The target is a DUF721 domain-containing protein from Aureispira, possibly a single domain of it.

Target sequence: MGFDIERENKKLRYRRTNDAPVGSVILRMLKAYGIEDKYFEARAKQLWHETMGPTISGYTQNIYVKNRKLYITISSASLRQEISYSKEKIRTFINEGIGQDFIKAVMIW

Starting nanobody, numbered sequentially along the chain: QVQLVESGGGLVQAGDSLRLSCAASGRFFSGYAFGWFRQALGKEREFVAVISSSDGSTYYTDSVKGRFTISRDNAKNTVYLQMNSLKPEDTAVYYCARPANILIDGTPDPDGYGYWGQGTQVTVSS

This is the structural model for those sequences.
Amino acid sequence: MGFDIERENKKLRYRRTNDAPVGSVILRMLKAYGIEDKYFEARAKQLWHETMGPTISGYTQNIYVKNRKLYITISSASLRQEISYSKEKIRTFINEGIGQDFIKAVMIW
Amino acid sequence: QVQLVESGGGLVQAGDSLRLSCAASGRFFSGYAFGWFRQALGKEREFVAVISSSDGSTYYTDSVKGRFTISRDNAKNTVYLQMNSLKPEDTAVYYCARPANILIDGTPDPDGYGYWGQGTQVTVSS
Repeated sequence: MGFDIERENKKLRYRRTNDAPVGSVILRMLKAYGIEDKYFEARAKQLWHETMGPTISGYTQNIYVKNRKLYITISSASLRQEISYSKEKIRTFINEGIGQDFIKAVMIW
Repeated sequence: QVQLVESGGGLVQAGDSLRLSCAASGRFFSGYAFGWFRQALGKEREFVAVISSSDGSTYYTDSVKGRFTISRDNAKNTVYLQMNSLKPEDTAVYYCARPANILIDGTPDPDGYGYWGQGTQVTVSS
């Protein structure tokens, strides 16, 4: 893997503050380089830990994005069941935070 | 670090109105429920009002129903408590609170809240 996703994330954030309509150009670039899932995965991880508080963050084992689905692994069975009732709320606030209606579904396991 | 700032408290007479404000930063505010609690001298902190993030529904303790209104202004990242027909028994320090995570849609239980302001004093004289 020769592509540095963290470096590209910093460039994209900087460009969004300085450049007019860079969203569609950036999205086409992410798709062209095959890193769209990885880019939005990094954003989703940040938003999750920012909004869910230390207790839920501590039980979160893994977060990844594949085929526009957000997968979240929760180590507590009771917490996992409780969070599963909020899948649509999670999808909504993640999409709002990343600025794109990119995540189609949230999977809790 | 203080992330909720209450204001608008003061000394008023019975029957008067006051509006309390609770300001937060955008990321600390957006998508969360918020509650108001109060603590009178020598008493435990008690629930006053909550506003849900999901549909904006509100819930009040019985002693303030019809007199107090909780509301929010998402553009200003501020929650309000409009207090009308104030009584001496409303005298307390009023606290704004936010749940620890975005999934808690509000609760009268203070243990459901992870972040609290420093409080603003409301004193209602006869």

None of these binders has been made or assayed, so every structure and outcome here is computed.

Would ordering p.Asn101Asp give me a better binder than the starting nanobody? No, the prediction is a worse one. This substitution puts a negative charge into the binder's CDR3 loop. Neither version settles into a reliable position on the target, so contacts cannot explain the drop. The starting design remains the running best.

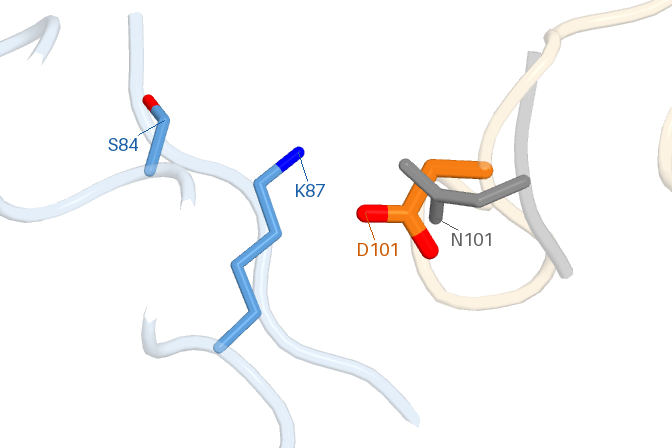
p.Asn101Asp near target Ser84 and Lys87, with the old binder laid onto the new pose; in close-ups the old side chain is gray, the new one orange and the target's residues blue. The close-ups each come from a single predicted structure, whose polar contacts are dashed; the description keeps to bonds found in a majority of the models.

Please excuse the basic question, but what does p.Gly31Arg do to affinity for the target? It raises predicted affinity greatly. With glycine at this CDR1 position, the binder has no dependable placement. Arg31 lies against target Phe93 and forms a salt bridge with target Glu96. Arginine probably suits the spot because its long stem can cover an aromatic ring while its positive tip reaches an acid. This design becomes the running best.

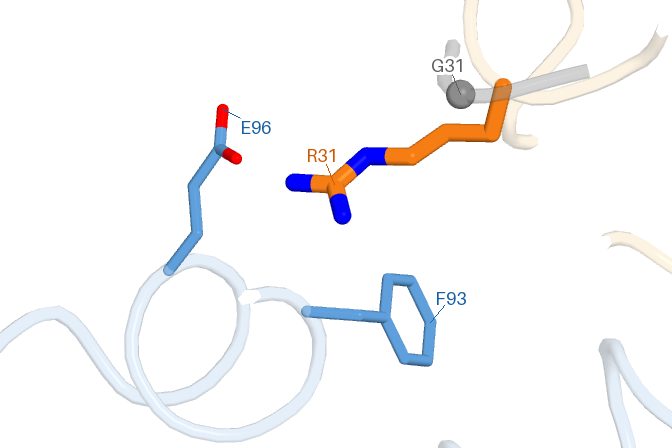
p.Gly31Arg with target Phe93 and Glu96.

Tell me whether p.Phe28Ile leaves the binder binding the target better or worse than the running best. Much worse, in the model. Phe28, in CDR1, rests against target Leu47, Glu50, Thr51 and Phe93, whereas isoleucine reaches only Phe93. Both side chains are hydrophobic, so the likely difference is shape: a short, branched group cannot span the surface that a broad ring covers. Phe28 stays.

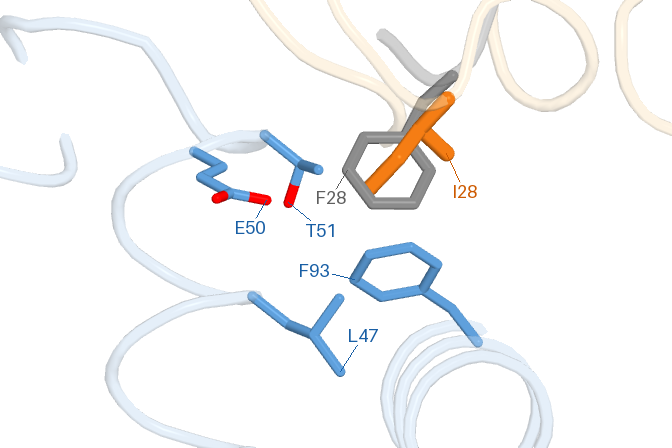
p.Phe28Ile with target Leu47, Glu50, Thr51 and Phe93.

Does p.Asn101Ile impair binding of this binder to the target? Yes, predicted binding is severely impaired. In the running best, Asn101 sits against target Met52; with isoleucine, the binder can no longer be placed reliably. A greasy residue might seem a natural partner for methionine, but the loop may depend on asparagine's compact, neutral amide. Asn101 is kept.

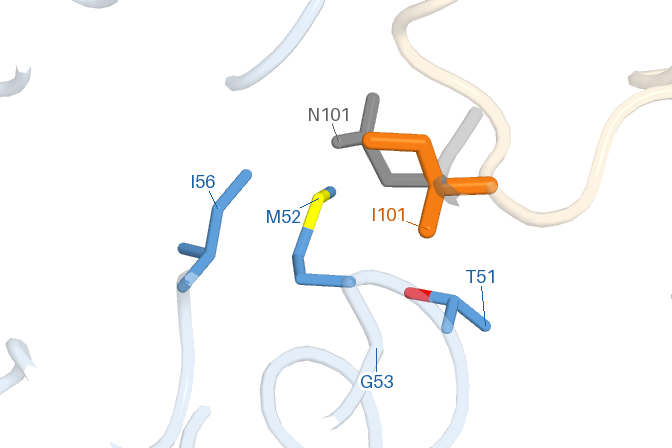
p.Asn101Ile with target Thr51, Met52, Gly53 and Ile56.

Would ordering p.Leu103Glu give me a better binder than I have now? No, expect a far worse one. Leu103, in CDR3, nestles against target Met52 and Ile83, and the glutamate variant has no trustworthy pose. Pressing a carboxylate against those nonpolar side chains would strip away its water with little in return, which plausibly explains the loss. Leucine stays.

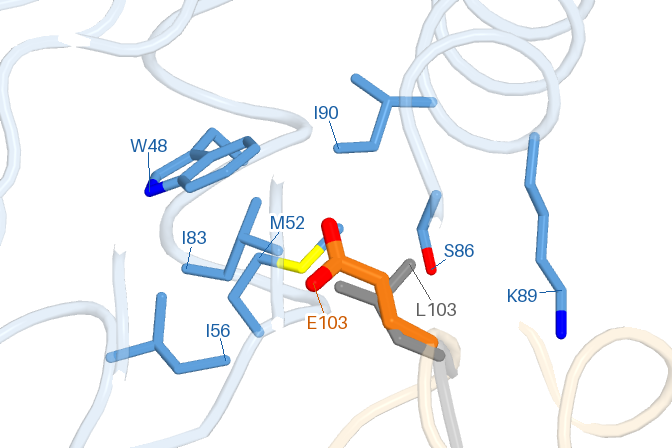
p.Leu103Glu laid onto the earlier design's pose, with target residues including Met52, Ile83 and Ile90.

What does p.Phe28Trp/p.Tyr32Leu/p.Tyr115Asn do to affinity? It sharply reduces predicted affinity. The step enlarges the binder's ring at 28 and removes two tyrosines: Tyr32, which grazes target Glu50 and Thr51, and Tyr115 in CDR3, which grazes target Pro54. No convincing pose remains. Tryptophan may be too bulky for the space Phe28 fills, but the three effects cannot be separated. None of these substitutions is kept.

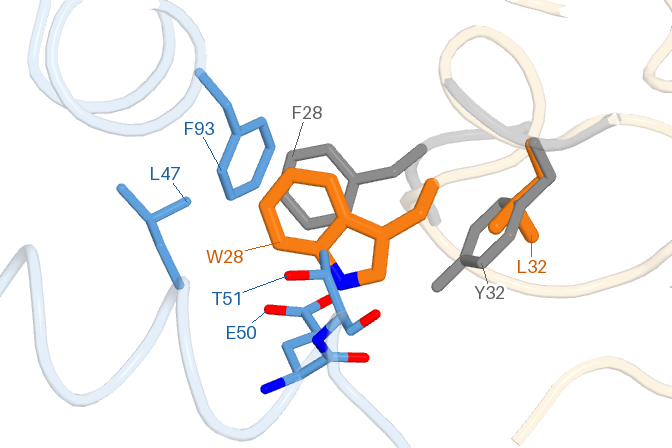
p.Phe28Trp/p.Tyr32Leu laid onto the earlier design's pose, with target Leu47, Glu50, Thr51 and Phe93.

Tell me whether p.Asp111Ser leaves binding better or worse than the running best. Better, by prediction. Neither aspartate nor serine at this CDR3 position makes lasting contact with the target, so the contacts do not account for the gain. Removing a negative charge could act indirectly on the loop, though that is conjecture. Ser111 joins the running best.

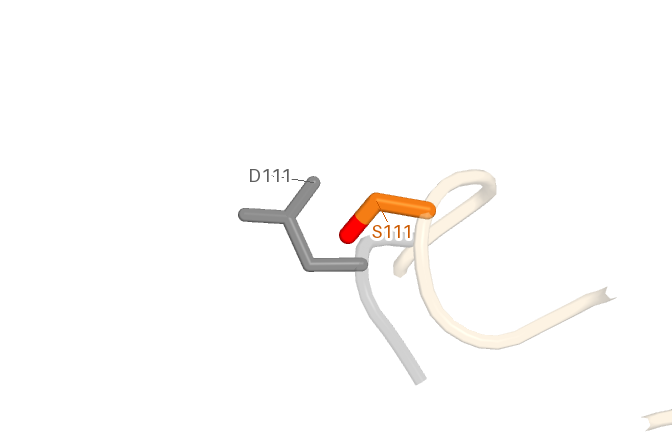
p.Asp111Ser, with no target residue close enough to be drawn.

Does p.Phe28Tyr/p.Pro99Ala/p.Asp105Glu impair binding? No, it improves modelled binding. Tyr28 keeps the ring's contacts with target Leu47, Glu50, Thr51 and Phe93 and adds a hydrogen bond to Glu50. In CDR3, Asp105 has no steady partner, while glutamate, one carbon longer, forms a salt bridge with target Lys89. Position 99 stays out of sustained contact as either proline or alanine.

The binder's unchanged Tyr32 also gains a hydrogen bond to the backbone of target Thr51. These new polar links could explain the improvement, although no single substitution can be credited. All three enter the running best.

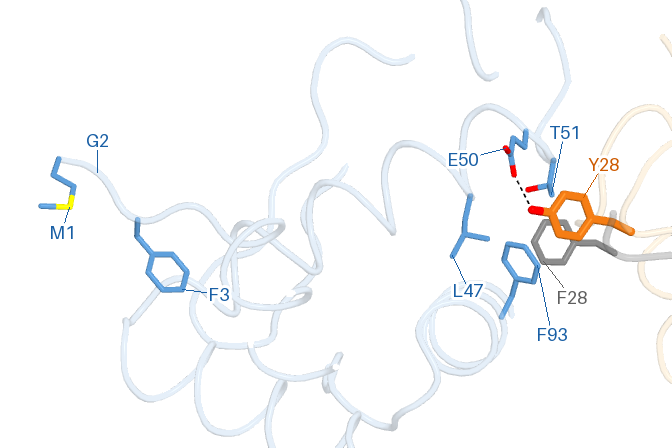
p.Phe28Tyr with target residues including Leu47, Glu50, Thr51 and Phe93.

Would ordering p.Arg27Lys give me a better binder? No, the model suggests an equivalent one. Arg27, in CDR1, forms a salt bridge with target Glu50, and lysine does the same. Either long, positive side chain appears adequate here. The running best keeps arginine.

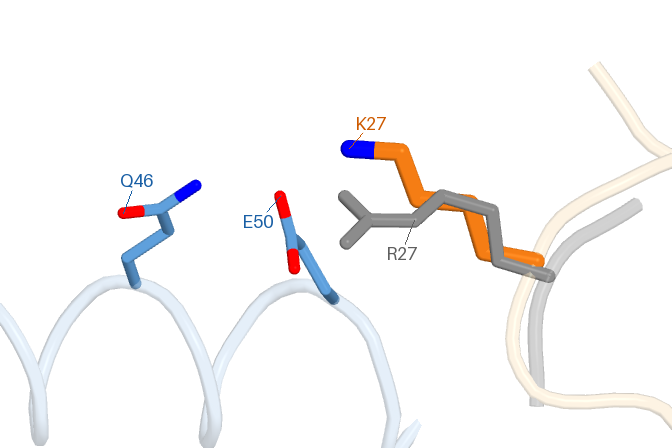
p.Arg27Lys with target Gln46 and Glu50.

What does p.Ala33Val/p.Pro110Glu/p.Gly112Ser do to affinity? It leaves predicted affinity about where it is. The binder's position 33 is in CDR1, and 110 and 112 are in CDR3. None holds a contact with the target before or after, which may be why added bulk and charge are tolerated. The step is not carried forward.

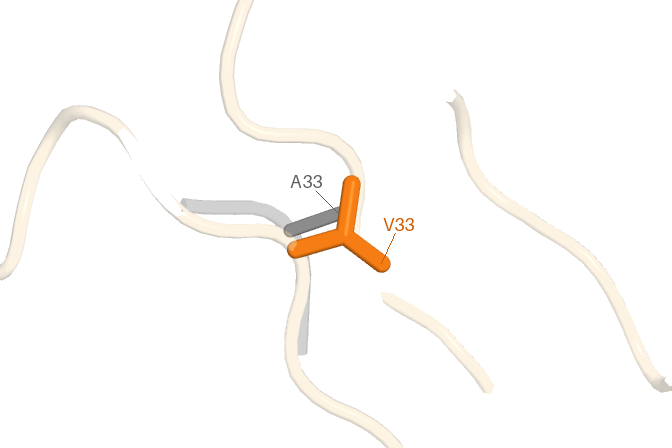
p.Ala33Val, with no target residue near enough to show.

Tell me whether p.Gly106Leu leaves binding better or worse than the running best. Neither; computed binding looks about equal. At this CDR3 position, leucine finds no more of a partner than glycine does. The binder's nearby Leu103 loses its contact with target Ile90, apparently at little cost. Gly106 remains.

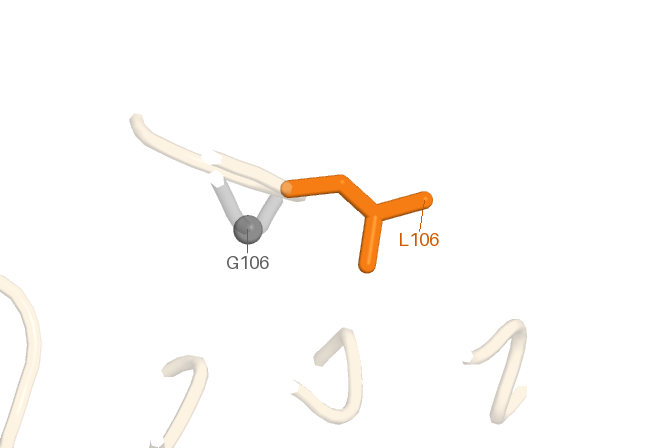
p.Gly106Leu, with no target residue within drawing range.

Does p.Tyr32Ser/p.Asn101Lys/p.Ile102Ser impair binding? Yes, the predicted damage is large. In the running best, Tyr32 hydrogen-bonds to the backbone of target Thr51, and Asn101 lies against target Met52 and Ile56. Ile102, in CDR3, packs against target Thr51, Met52 and Phe93, while its backbone hydrogen-bonds to the Thr51 backbone and to Lys89.

The variant has no reliable pose. Two serines give up much packing surface and lysine brings charge to a nonpolar patch, so any or all could be responsible. The running best is unchanged.

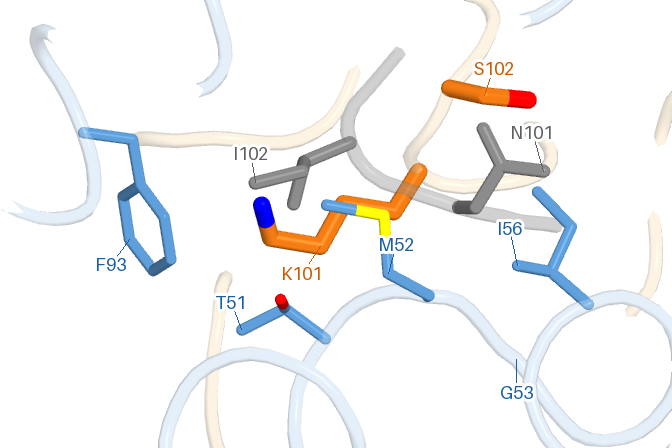
p.Asn101Lys/p.Ile102Ser laid onto the earlier design's pose, with target residues including Thr51, Met52, Ile56 and Phe93.

Would ordering p.Arg31Ile give me a better binder than I have now? No, a much worse one is predicted. Isoleucine still touches target Phe93 but cannot replace the salt bridge to Glu96. CDR3 loosens too: Ile102 loses its packing and backbone hydrogen bond with target Thr51, and Leu103 leaves target Ser86. Since glycine also fares poorly at 31, arginine's charge and reach seem to help seat the whole binder. Arg31 stays.

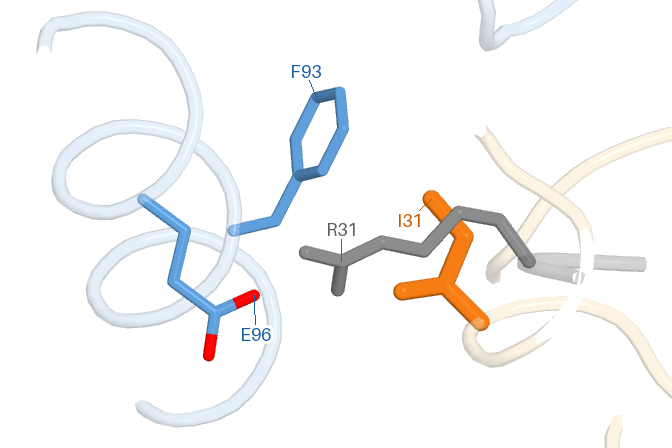
p.Arg31Ile with target Phe93 and Glu96.

What does p.Gly112Ser do to affinity on its own? It leaves modelled affinity essentially alone. Neither residue engages the target steadily, and the result agrees with the earlier step that included this substitution. CDR3 does not seem to need glycine's flexibility here, but with nothing gained, the running best retains it.

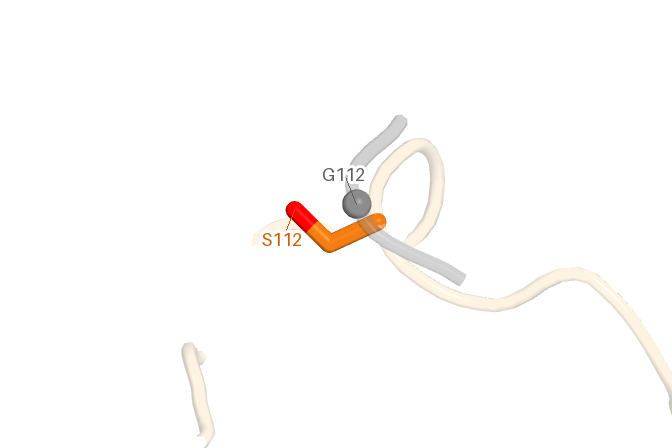
p.Gly112Ser, with no target residue close enough to appear.

Tell me whether p.Tyr32Ser/p.Ile102Thr/p.Leu103Lys leaves binding better or worse than the running best. Far worse, as computed. The step removes the tyrosine that bonds to target Thr51, makes the binder's position 102 smaller and more polar, and puts a charge where Leu103 meets target Met52, Ile83, Ser86 and Ile90. The binder loses any dependable placement. The result echoes p.Leu103Glu, suggesting that this patch disfavors either charge, but the other two substitutions may share the blame. All are dropped.

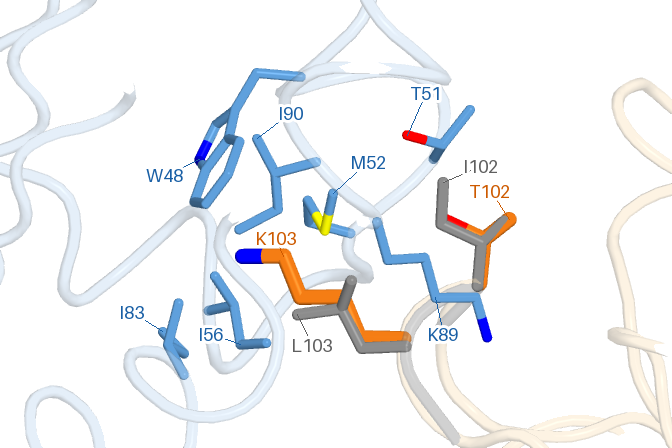
p.Ile102Thr/p.Leu103Lys laid onto the earlier design's pose, with target residues including Thr51, Met52, Ile83 and Ile90.

Does p.Ser53Gly impair binding? No, predicted binding is left intact. The binder's Ser53, in CDR2, only brushes target Lys89, and glycine makes no lasting contact. So light a touch appears to contribute little. The running best keeps serine.

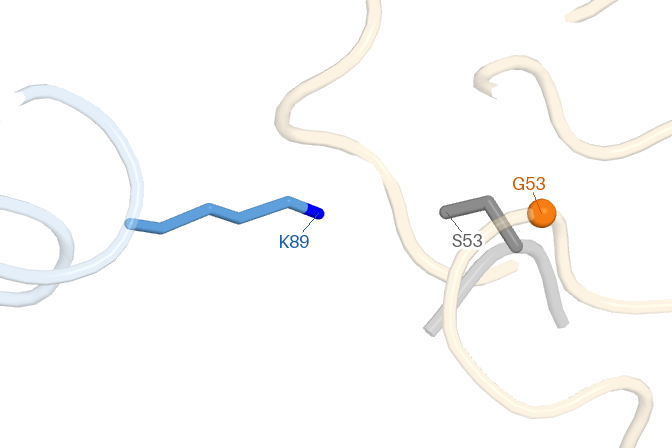
p.Ser53Gly with target Lys89.

Would ordering p.Leu103Phe give me a better binder? No, the model points to a far worse one. Phenylalanine keeps leucine's contacts with target Ile83, Ser86 and Ile90 and adds Trp48 and Ile56, but loses Met52. CDR1 shifts as well. Arg27 trades its salt bridge with target Glu50 for hydrogen bonds to the backbone of target Glu96 and Gly97, while Tyr28 gives up both its packing and hydrogen bond with Glu50 and leans on Glu96.

The larger ring probably pushes the binder out of its preferred seat, so hydrophobicity alone seems insufficient at 103. Leucine is retained.

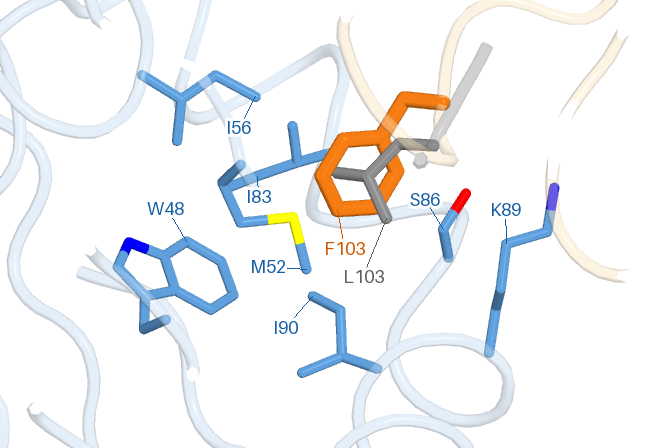
p.Leu103Phe with target residues including Trp48, Met52, Ile56, Ile83 and Ile90.

And what does p.Tyr28Ile do to affinity? It greatly reduces predicted affinity. Isoleucine still meets target Glu50 and Thr51, but loses Leu47, Phe93 and the hydrogen bond to Glu50. Because it also fares badly as a replacement for phenylalanine, which has no hydroxyl, the missing ring is the likelier cause. Tyr28 stays.

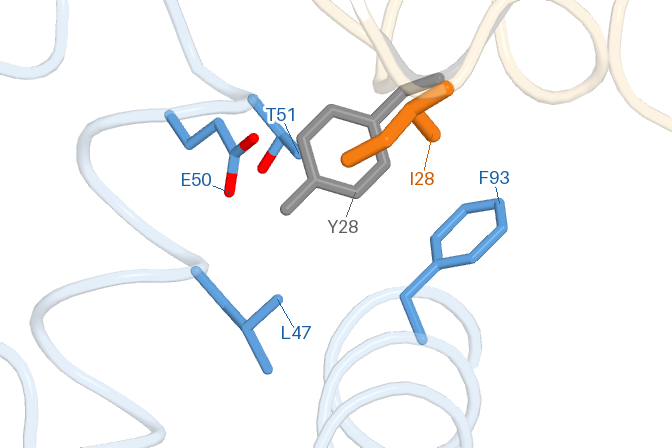
p.Tyr28Ile with target Leu47, Glu50, Thr51 and Phe93.

The best design overall carries p.Phe28Tyr/p.Gly31Arg/p.Pro99Ala/p.Asp105Glu/p.Asp111Ser. It is predicted to bind far better than the starting nanobody, with moderate confidence in the modelled interface.

Final sequence: QVQLVESGGGLVQAGDSLRLSCAASGRYFSRYAFGWFRQALGKEREFVAVISSSDGSTYYTDSVKGRFTISRDNAKNTVYLQMNSLKPEDTAVYYCARAANILIEGTPDPSGYGYWGQGTQVTVSS

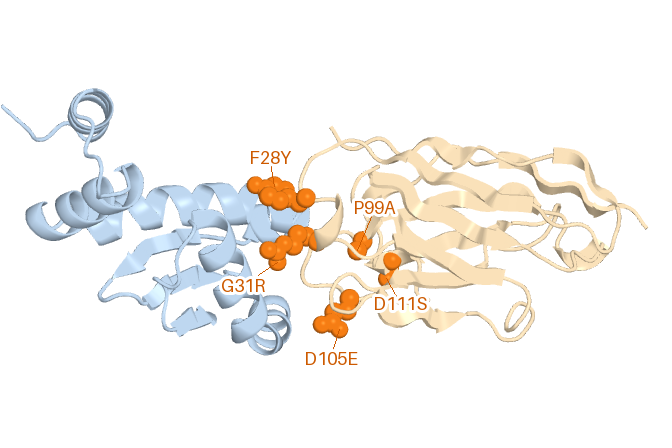
The whole final complex, with the target pale blue, the binder pale orange and the side chains that differ from the start as orange spheres.

For this target, the predictions favor a binder whose CDR1 and CDR3 cover a largely hydrophobic, helical surface and pair with the charges around it. In CDR1, they favor a tyrosine or phenylalanine ring at 28 across target Leu47, Glu50, Thr51 and Phe93, and arginine at 31 to reach both Phe93 and Glu96. Arginine or lysine at 27 pairs with target Glu50. Tyr32 bonds to the target's Thr51 backbone, though it is never changed alone.

In CDR3, they favor the neutral Asn101 beside target Met52 and Ile56, Ile102 against Thr51, Met52 and Phe93, and a leucine-sized hydrophobic group at 103 against Met52, Ile83, Ser86 and Ile90. Glu105 offers a partner for target Lys89. The support for Ile102 and Glu105 comes only from contacts and combined substitutions. Serine is preferred to aspartate at 111, for reasons the contacts leave open.

The predictions argue against isoleucine at the binder's 28, 31 or 101, glycine at 31, and a charge or a bulky ring at 103. The substitutions tried at 33, 53, 106, 110 and 112, where the binder has little or no hold on the target, make little predicted difference.